Biochemist: The target is the Fe-S protein assembly co-chaperone HscB from a Deltaproteobacteria bacterium, possibly just one domain of it. The site is mostly helical, and the binder is an 83-residue minibinder.

Target sequence: MEPTPPTPAPQEAVARVRCWQCGTTNVPSLFCLTCDAIQALAAQTDYFRILGIERRLDLDLDHLQRRYFDLSRRLHPDVHLRGPAQARIASLGNTAMLNRAYRTLRDPVERGIYWLGLHGETLGGKNHRVPPDLAALVFEVQEKLEVLRQQDGAASALRDEIRRIRATLEDQRQAHLAALARNFARWDTRAADTAALTQELKAALSAIKYLRTLMRDVDKELER

Starting binder: QDDDDRDRDEDIDLERFLRYFEELYQLYEELYRRMDRDLGGDDDEDDDEDEEEIWDIFDEIDDLFEAMVEILNRLLQEMQERQ

Predicted starting complex, target first:
Amino acid sequence: MEPTPPTPAPQEAVARVRCWQCGTTNVPSLFCLTCDAIQALAAQTDYFRILGIERRLDLDLDHLQRRYFDLSRRLHPDVHLRGPAQARIASLGNTAMLNRAYRTLRDPVERGIYWLGLHGETLGGKNHRVPPDLAALVFEVQEKLEVLRQQDGAASALRDEIRRIRATLEDQRQAHLAALARNFARWDTRAADTAALTQELKAALSAIKYLRTLMRDVDKELER
Amino acid sequence: QDDDDRDRDEDIDLERFLRYFEELYQLYEELYRRMDRDLGGDDDEDDDEDEEEIWDIFDEIDDLFEAMVEILNRLLQEMQERQ
Repeated sequence: MEPTPPTPAPQEAVARVRCWQCGTTNVPSLFCLTCDAIQALAAQTDYFRILGIERRLDLDLDHLQRRYFDLSRRLHPDVHLRGPAQARIASLGNTAMLNRAYRTLRDPVERGIYWLGLHGETLGGKNHRVPPDLAALVFEVQEKLEVLRQQDGAASALRDEIRRIRATLEDQRQAHLAALARNFARWDTRAADTAALTQELKAALSAIKYLRTLMRDVDKELER
Repeated sequence: QDDDDRDRDEDIDLERFLRYFEELYQLYEELYRRMDRDLGGDDDEDDDEDEEEIWDIFDEIDDLFEAMVEILNRLLQEMQERQ
């Protein structure tokens, strides 16, 4: 399965669909609003609509999880195994979409990337999205990791230096996660400058993703 | 001869499809169980390992769904060819 990037124009009126069971025309939903029959949703359906929650960035994760459990149990293919073909097919497709929506919205980094896509933006590009203050730490830790890879013995002093740098990288990751949370709150309160919020969002997301990868590499080498 | 081979292939596909339903049910039960434990919200390494396992289960579920959709597409095509 390959993800398709979302099309930029998500605020347009949603085309109504006819229920395969009762024939009533309604807005798209996982279950017909009239007869409750499970309905096949289009692959590009908005994740917030799939989960039936408000479109906002600062999500109540407990509420999100409760929505997921409720919908997941009602969609489960076992429930529809002996039903009409339309229900069986919709169950499989909708469950996959529900899982993808939940996984995306639960993780603040993936949620932010998804949100960029709703506004016609992508994380894209590299180099200039990483805060300059990380560059020195990155070069230092990469140099020390290369030295560590070349040694055949216990290098306890070098490992301690790397662990200290790792602790600093973790502090930076947490600072960027906090910046991400503040950005989310400002989006939700309709802070005026969407372009500025977008640039801040891209910067925080890029830094967090870069740090996750780097710290994974550091941990792998320390566990050798 | 040709019809016998096609019927045999359809029976194998249907049995595989139904077995996938059982596997899917087991995966969801495991997923729900781990997600309930993850609600603790602390920062220790055990929470990180549980999170990684939850994502692995989601990946297995996605793979299983893809396989089931593939079988459905084949069965639908077989039905259309008989008309």

Structural biologist: Every structure and binding verdict here comes from computation rather than experiment.

Biochemist: The first round changes the binder's M to R at position 35 and L to N at position 39, in its first helix. The start has no reliable pose, so their contacts are unknown. Does the binder stick better?

Structural biologist: No, predicted binding is worse. There is still no reliable pose to explain why, and the start remains the parent sequence.

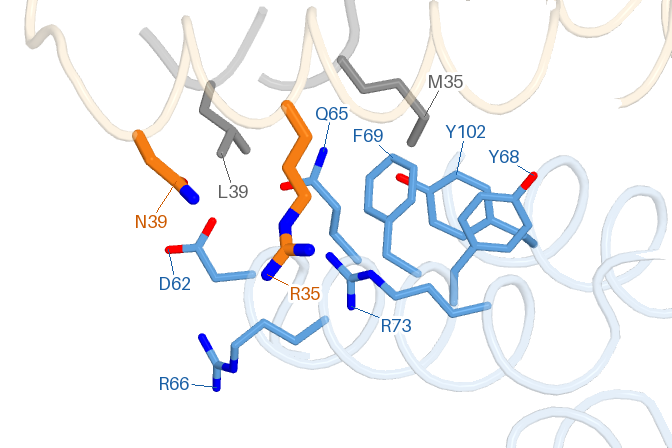
Close-up of replacements at positions 35 and 39 near target Q65, Y68 and F69, with old side chains gray, new ones orange and target residues blue. Each close-up shows one of several predicted models, with close polar atoms joined by dashes; some don't hold up in repeat predictions, and the text doesn't count them.

Biochemist: How would binding shift with F to L at position 65, in the second helix, where contacts are also unknown?

Structural biologist: It would probably strengthen greatly. A confident pose emerges, with the leucine against target L92, T95 and A96. A smaller, flexible hydrophobic side chain presumably fits where the ring could not. This becomes the parent sequence.

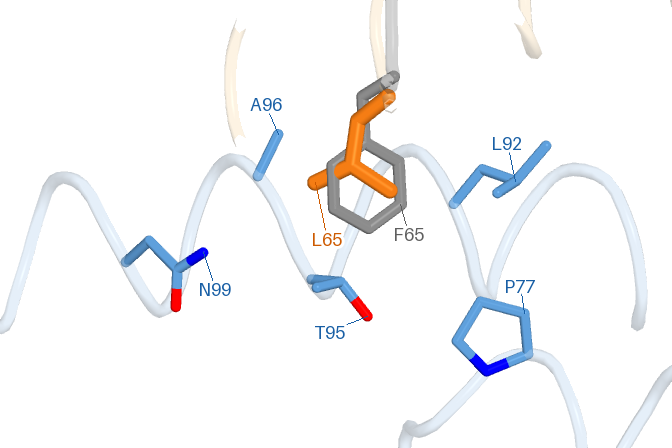
F to L at position 65, near target L92, T95 and A96.

Biochemist: Take F to L at position 58 with L to I at position 72. The phenylalanine contacts target Y68, N99, Y102 and R103; the leucine, target R88 and I89. Is binding raised, lowered or preserved?

Structural biologist: Sharply lowered, in the prediction, and the pose becomes uncertain. Losing the ring or branching near the backbone could each spoil packing.

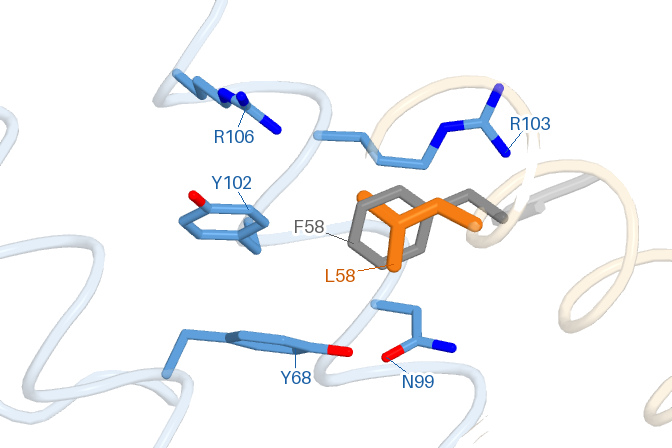
F to L at position 58, near target Y68, N99, Y102 and R103.

Biochemist: Does L to I at position 75, which has no consistent target contact, improve binding?

Structural biologist: No, predicted binding stays roughly level. Isoleucine makes no lasting contact either, so the parent sequence stands.

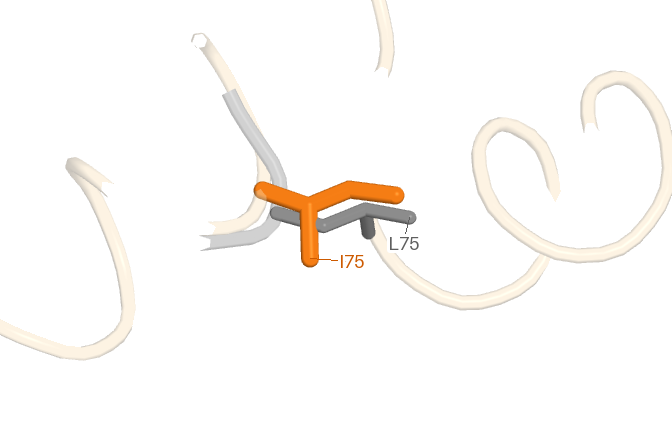
L to I at position 75, with no target residue close enough to draw.

Biochemist: What about L to K at position 24 with L to E at position 65? The first leucine touches target P77; the second, target L92, T95 and A96.

Structural biologist: Binding would likely weaken greatly, with no dependable pose left. Burying charge against these uncharged surfaces is probably costly, though either replacement could be responsible.

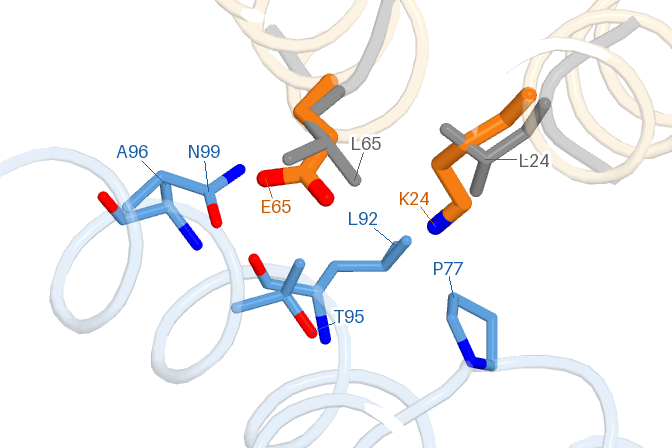
Replacements at positions 24 and 65, laid onto the earlier pose near target P77, L92, T95 and A96.

Biochemist: Which way does F to N at position 58 move binding? That is the ring against target Y68, N99, Y102 and R103.

Structural biologist: The prediction falls steeply and the pose is lost. This replacement comes alone, so position 58 matters in itself. A small amide presumably cannot fill the ring's space.

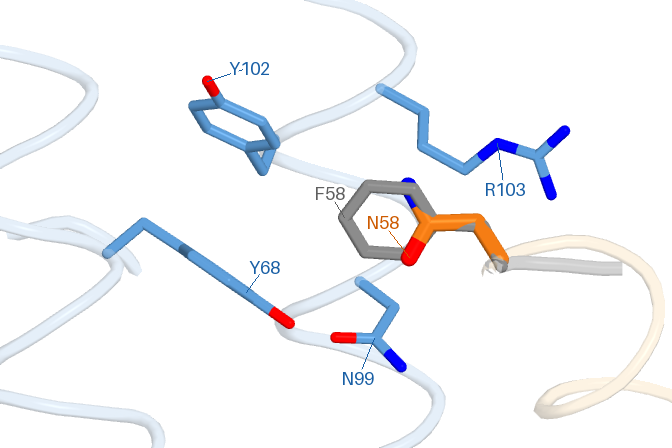
F to N at position 58, laid onto the earlier pose near target Y68, Y102 and R103.

Biochemist: Does E to Q at position 51, a salt bridge partner of target R106, help when paired with F to L at position 58, that same ring?

Structural biologist: No, predicted binding is far worse. Glutamine keeps a hydrogen bond to R106 without the charge pairing, and leucine misses target N99. Binder Y32 gains contacts, while binder L76 leaves target I89. Every variant lacking F58 fares badly, suggesting its size matters, though position 51 may contribute.

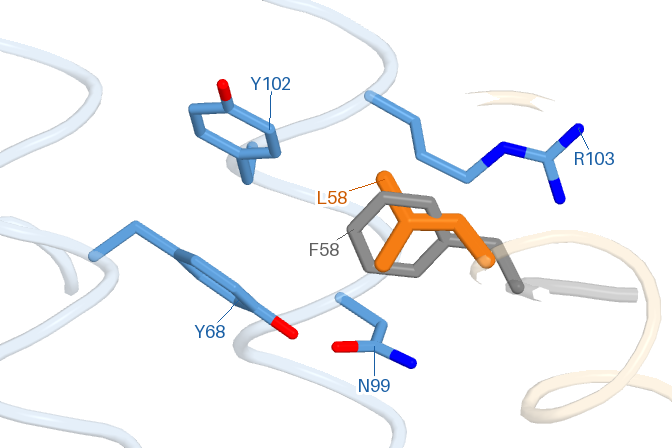
F to L at position 58, beside target Y68, N99, Y102 and R103.

Biochemist: How would binding respond to Y to N at position 25, which only grazes target H76?

Structural biologist: It would probably not shift. Asparagine hydrogen-bonds to H76, while binder L39 loses target F69. The ring seems dispensable, but the parent sequence is unchanged.

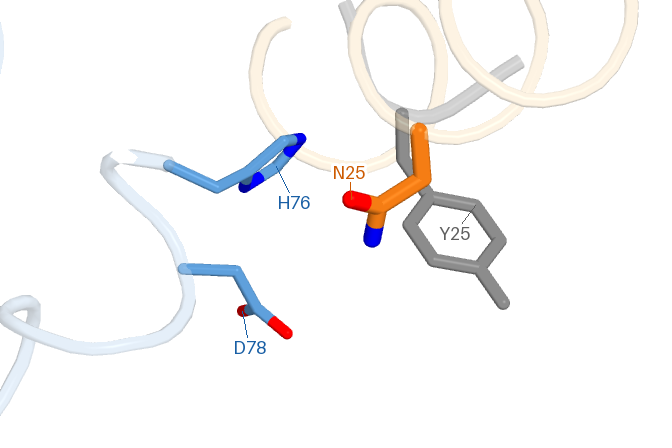
Y to N at position 25, near target H76 and D78.

Biochemist: Consider F to Y at position 17 with Y to I at position 28. F17 touches target L92; Y28 lies against target H76 and T95 and hydrogen-bonds to N99. What happens?

Structural biologist: Predicted binding drops greatly, and no trustworthy pose remains. Isoleucine lacks tyrosine's reach and hydroxyl, a plausible cause, but position 17 cannot be excluded.

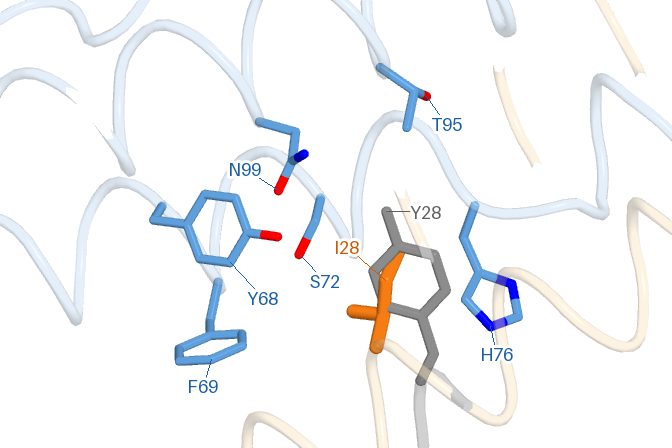
Y to I at position 28, near target H76, T95 and N99.

Biochemist: Is binding better with L to E at position 14 and F to L at position 21? L14 has no stable contact, while F21 rests on target P77, D78 and L81.

Structural biologist: Yes, predicted binding improves. E14 stays clear of the target, and L21 keeps the ring's partners. Binder F17 and L18 gain target L81, and binder L24 gains H76, though binder L39 loses F69. The helix may settle closer, but neither replacement can take sole credit. Both enter the parent sequence.

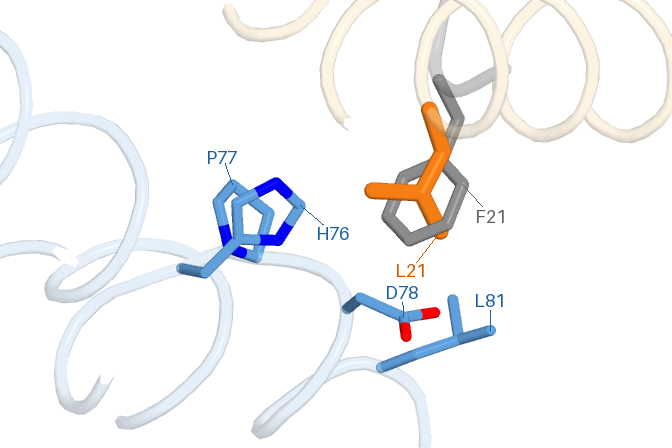
F to L at position 21, near target P77, D78 and L81.

Biochemist: What would Y to H at position 32 do? The tyrosine lies against target F69 and R73 and hydrogen-bonds to S72.

Structural biologist: Binding would likely weaken. Histidine keeps the same partners, so the contacts do not explain the loss.

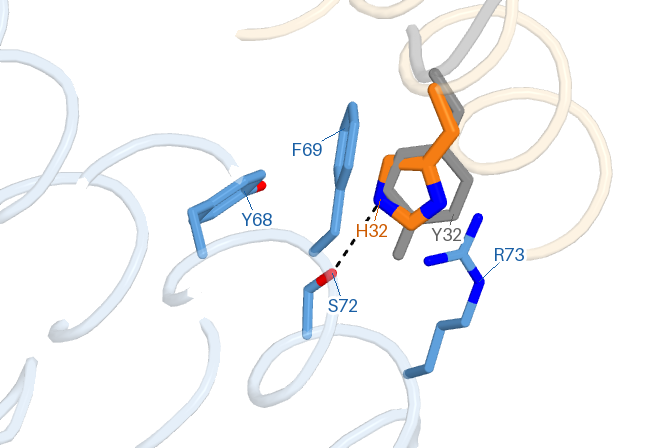
Y to H at position 32, near target F69, S72 and R73.

Biochemist: Does D to Q at position 38, which just brushes target R106, raise, lower or preserve binding?

Structural biologist: Preserves it, by prediction. Glutamine hydrogen-bonds to R106, while binder L24 loses target H76. A peripheral hydrogen bond may gain little over one to water.

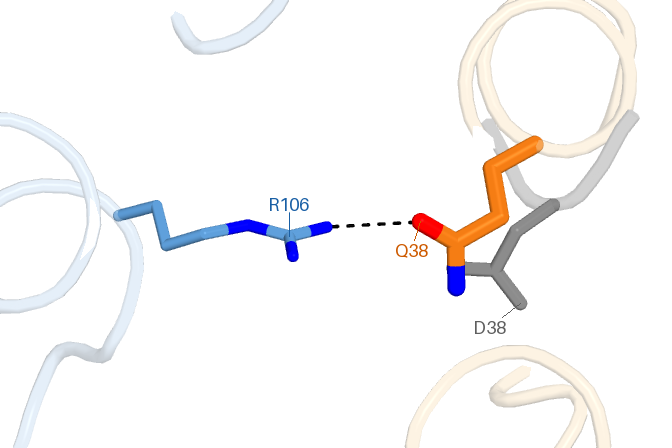
D to Q at position 38, near target R106.

Biochemist: Does W to Q at position 55, which lies against target R103 and R106, tighten binding?

Structural biologist: No, predicted binding hardly moves. Hydrogen bonds to R103, one involving backbone, perhaps compensate for the lost packing.

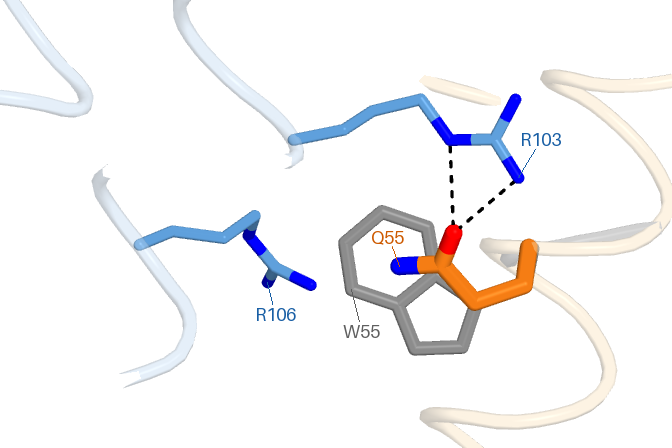
W to Q at position 55, near target R103 and R106.

Biochemist: How would binding shift with M to I at position 35, which contacts target Q65, Y68, F69 and Y102?

Structural biologist: Probably very little. Isoleucine loses Y68, and binder W55 loses target R106, but binder D36 hydrogen-bonds to target Q65 and binder L39 reaches target L61. These may cancel out.

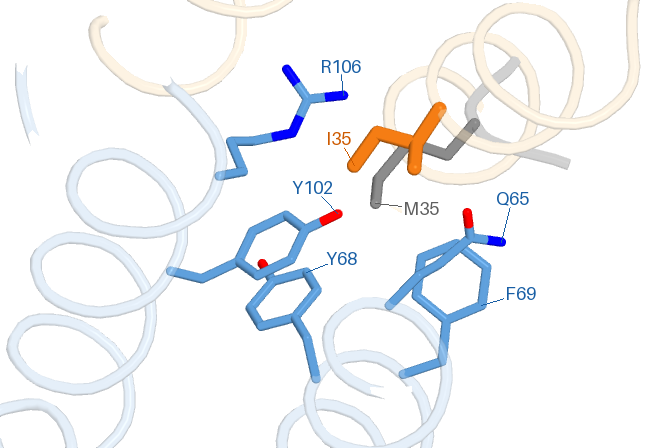
M to I at position 35, near target Q65, Y68, F69 and Y102.

Biochemist: Combine M to I at position 35, with those same original contacts, and F to H at position 17, which touches target L81 and L92. Which way does binding go?

Structural biologist: It is predicted to hold. Isoleucine again loses Y68, and histidine only skims target L81 and R88, so close packing at position 17 seems optional.

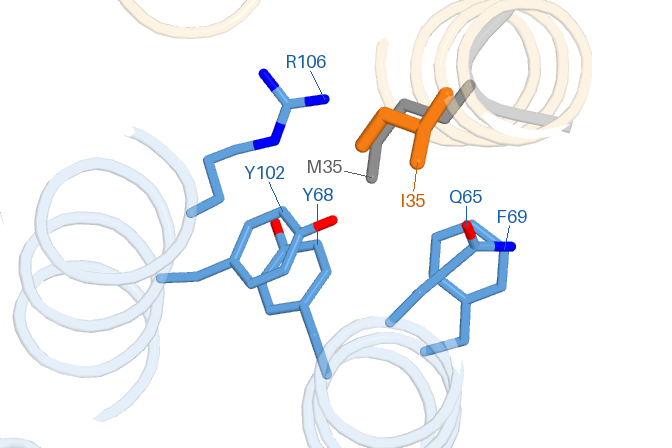
M to I at position 35, beside target Q65, Y68, F69 and Y102.

Biochemist: Does Y to H at position 32 with L to A at position 72 help? Y32 meets target F69, S72 and R73; L72 meets target R88, I89 and L92.

Structural biologist: No, predicted binding is worse. Histidine loses R73, alanine scarcely reaches I89 and L92, and binder L76 loses target A85. Histidine alone also lowers the prediction, so alanine's share is unclear.

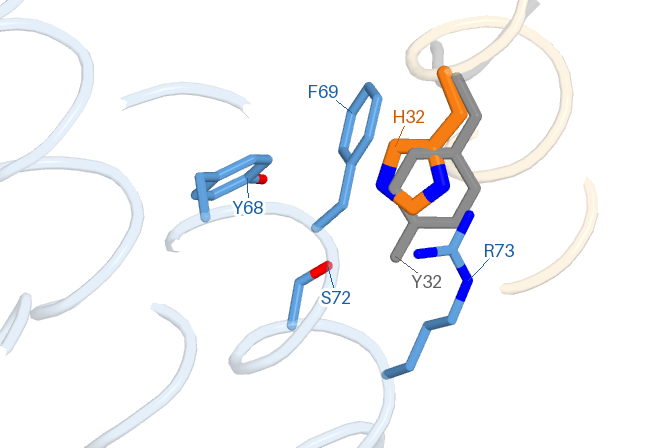
Y to H at position 32, beside target F69, S72 and R73.

Biochemist: What would follow from Y to N at position 25, now packed against target H76, with V to I at position 69, against target L92?

Structural biologist: Binding would probably stay put. Asparagine hydrogen-bonds to H76 and touches target D78, isoleucine keeps L92, and binder L24 loses H76. Both replacements seem tolerated.

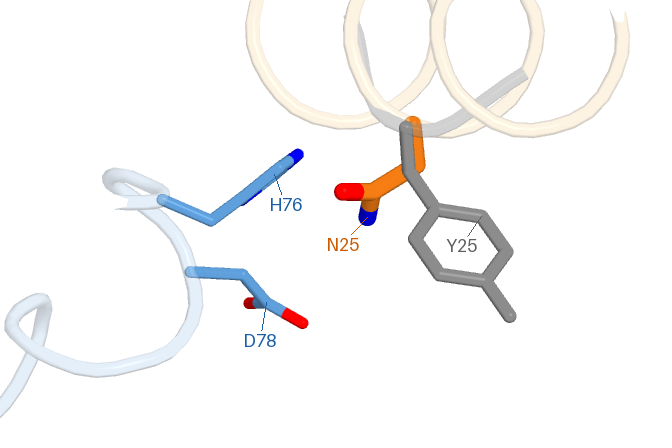
Y to N at position 25, beside target H76 and D78.

Biochemist: Pair Y to N at position 25, against target H76, with Y to H at position 32, against target F69, S72 and R73. Is binding raised, lowered or preserved?

Structural biologist: Preserved, in the prediction. Asparagine hydrogen-bonds to H76, and histidine retains only F69. Histidine's cost evidently depends on context, in a way the contacts do not explain.

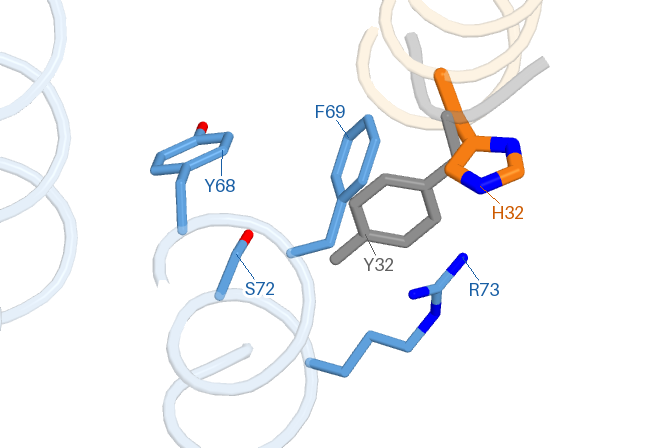
Y to H at position 32, with target Y68, F69, S72 and R73.

Biochemist: Which design is best overall?

Structural biologist: The parent sequence carrying L to E at position 14, F to L at position 21 and F to L at position 65. Its modelled interface is confident, and its predicted binding is far better than the start's.

Final binder: QDDDDRDRDEDIDEERFLRYLEELYQLYEELYRRMDRDLGGDDDEDDDEDEEEIWDIFDEIDDLLEAMVEILNRLLQEMQERQ

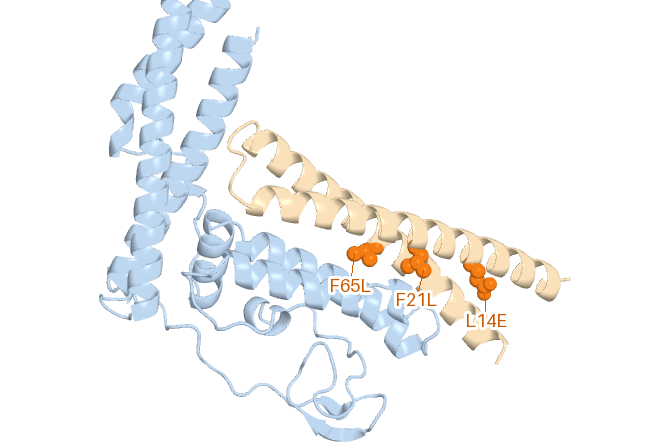
The whole final complex, with the target pale blue, the binder pale orange and side chains differing from the start as orange spheres.

Biochemist: What does this target want from a binder?

Structural biologist: The predictions favor two helices presenting a largely hydrophobic face. The clearest preferences are leucine at binder position 65, against target T95 and A96, and phenylalanine at 58, among target Y68, N99, Y102 and R103. Tyrosines at 28 and 32 combine packing with hydrogen bonds, and leucines at 21, 24, 72 and 76 extend the contact, though their individual importance is less certain. Binder E51, D59 and D62 pair with target R106 and R103.

Positions 17, 25, 35, 38, 55, 69 and 75 tolerate some change without predicted gain. The predictions argue against shrinking position 58, restoring the ring at 65 and, more tentatively, putting histidine at 32 or charges at 24 and 65.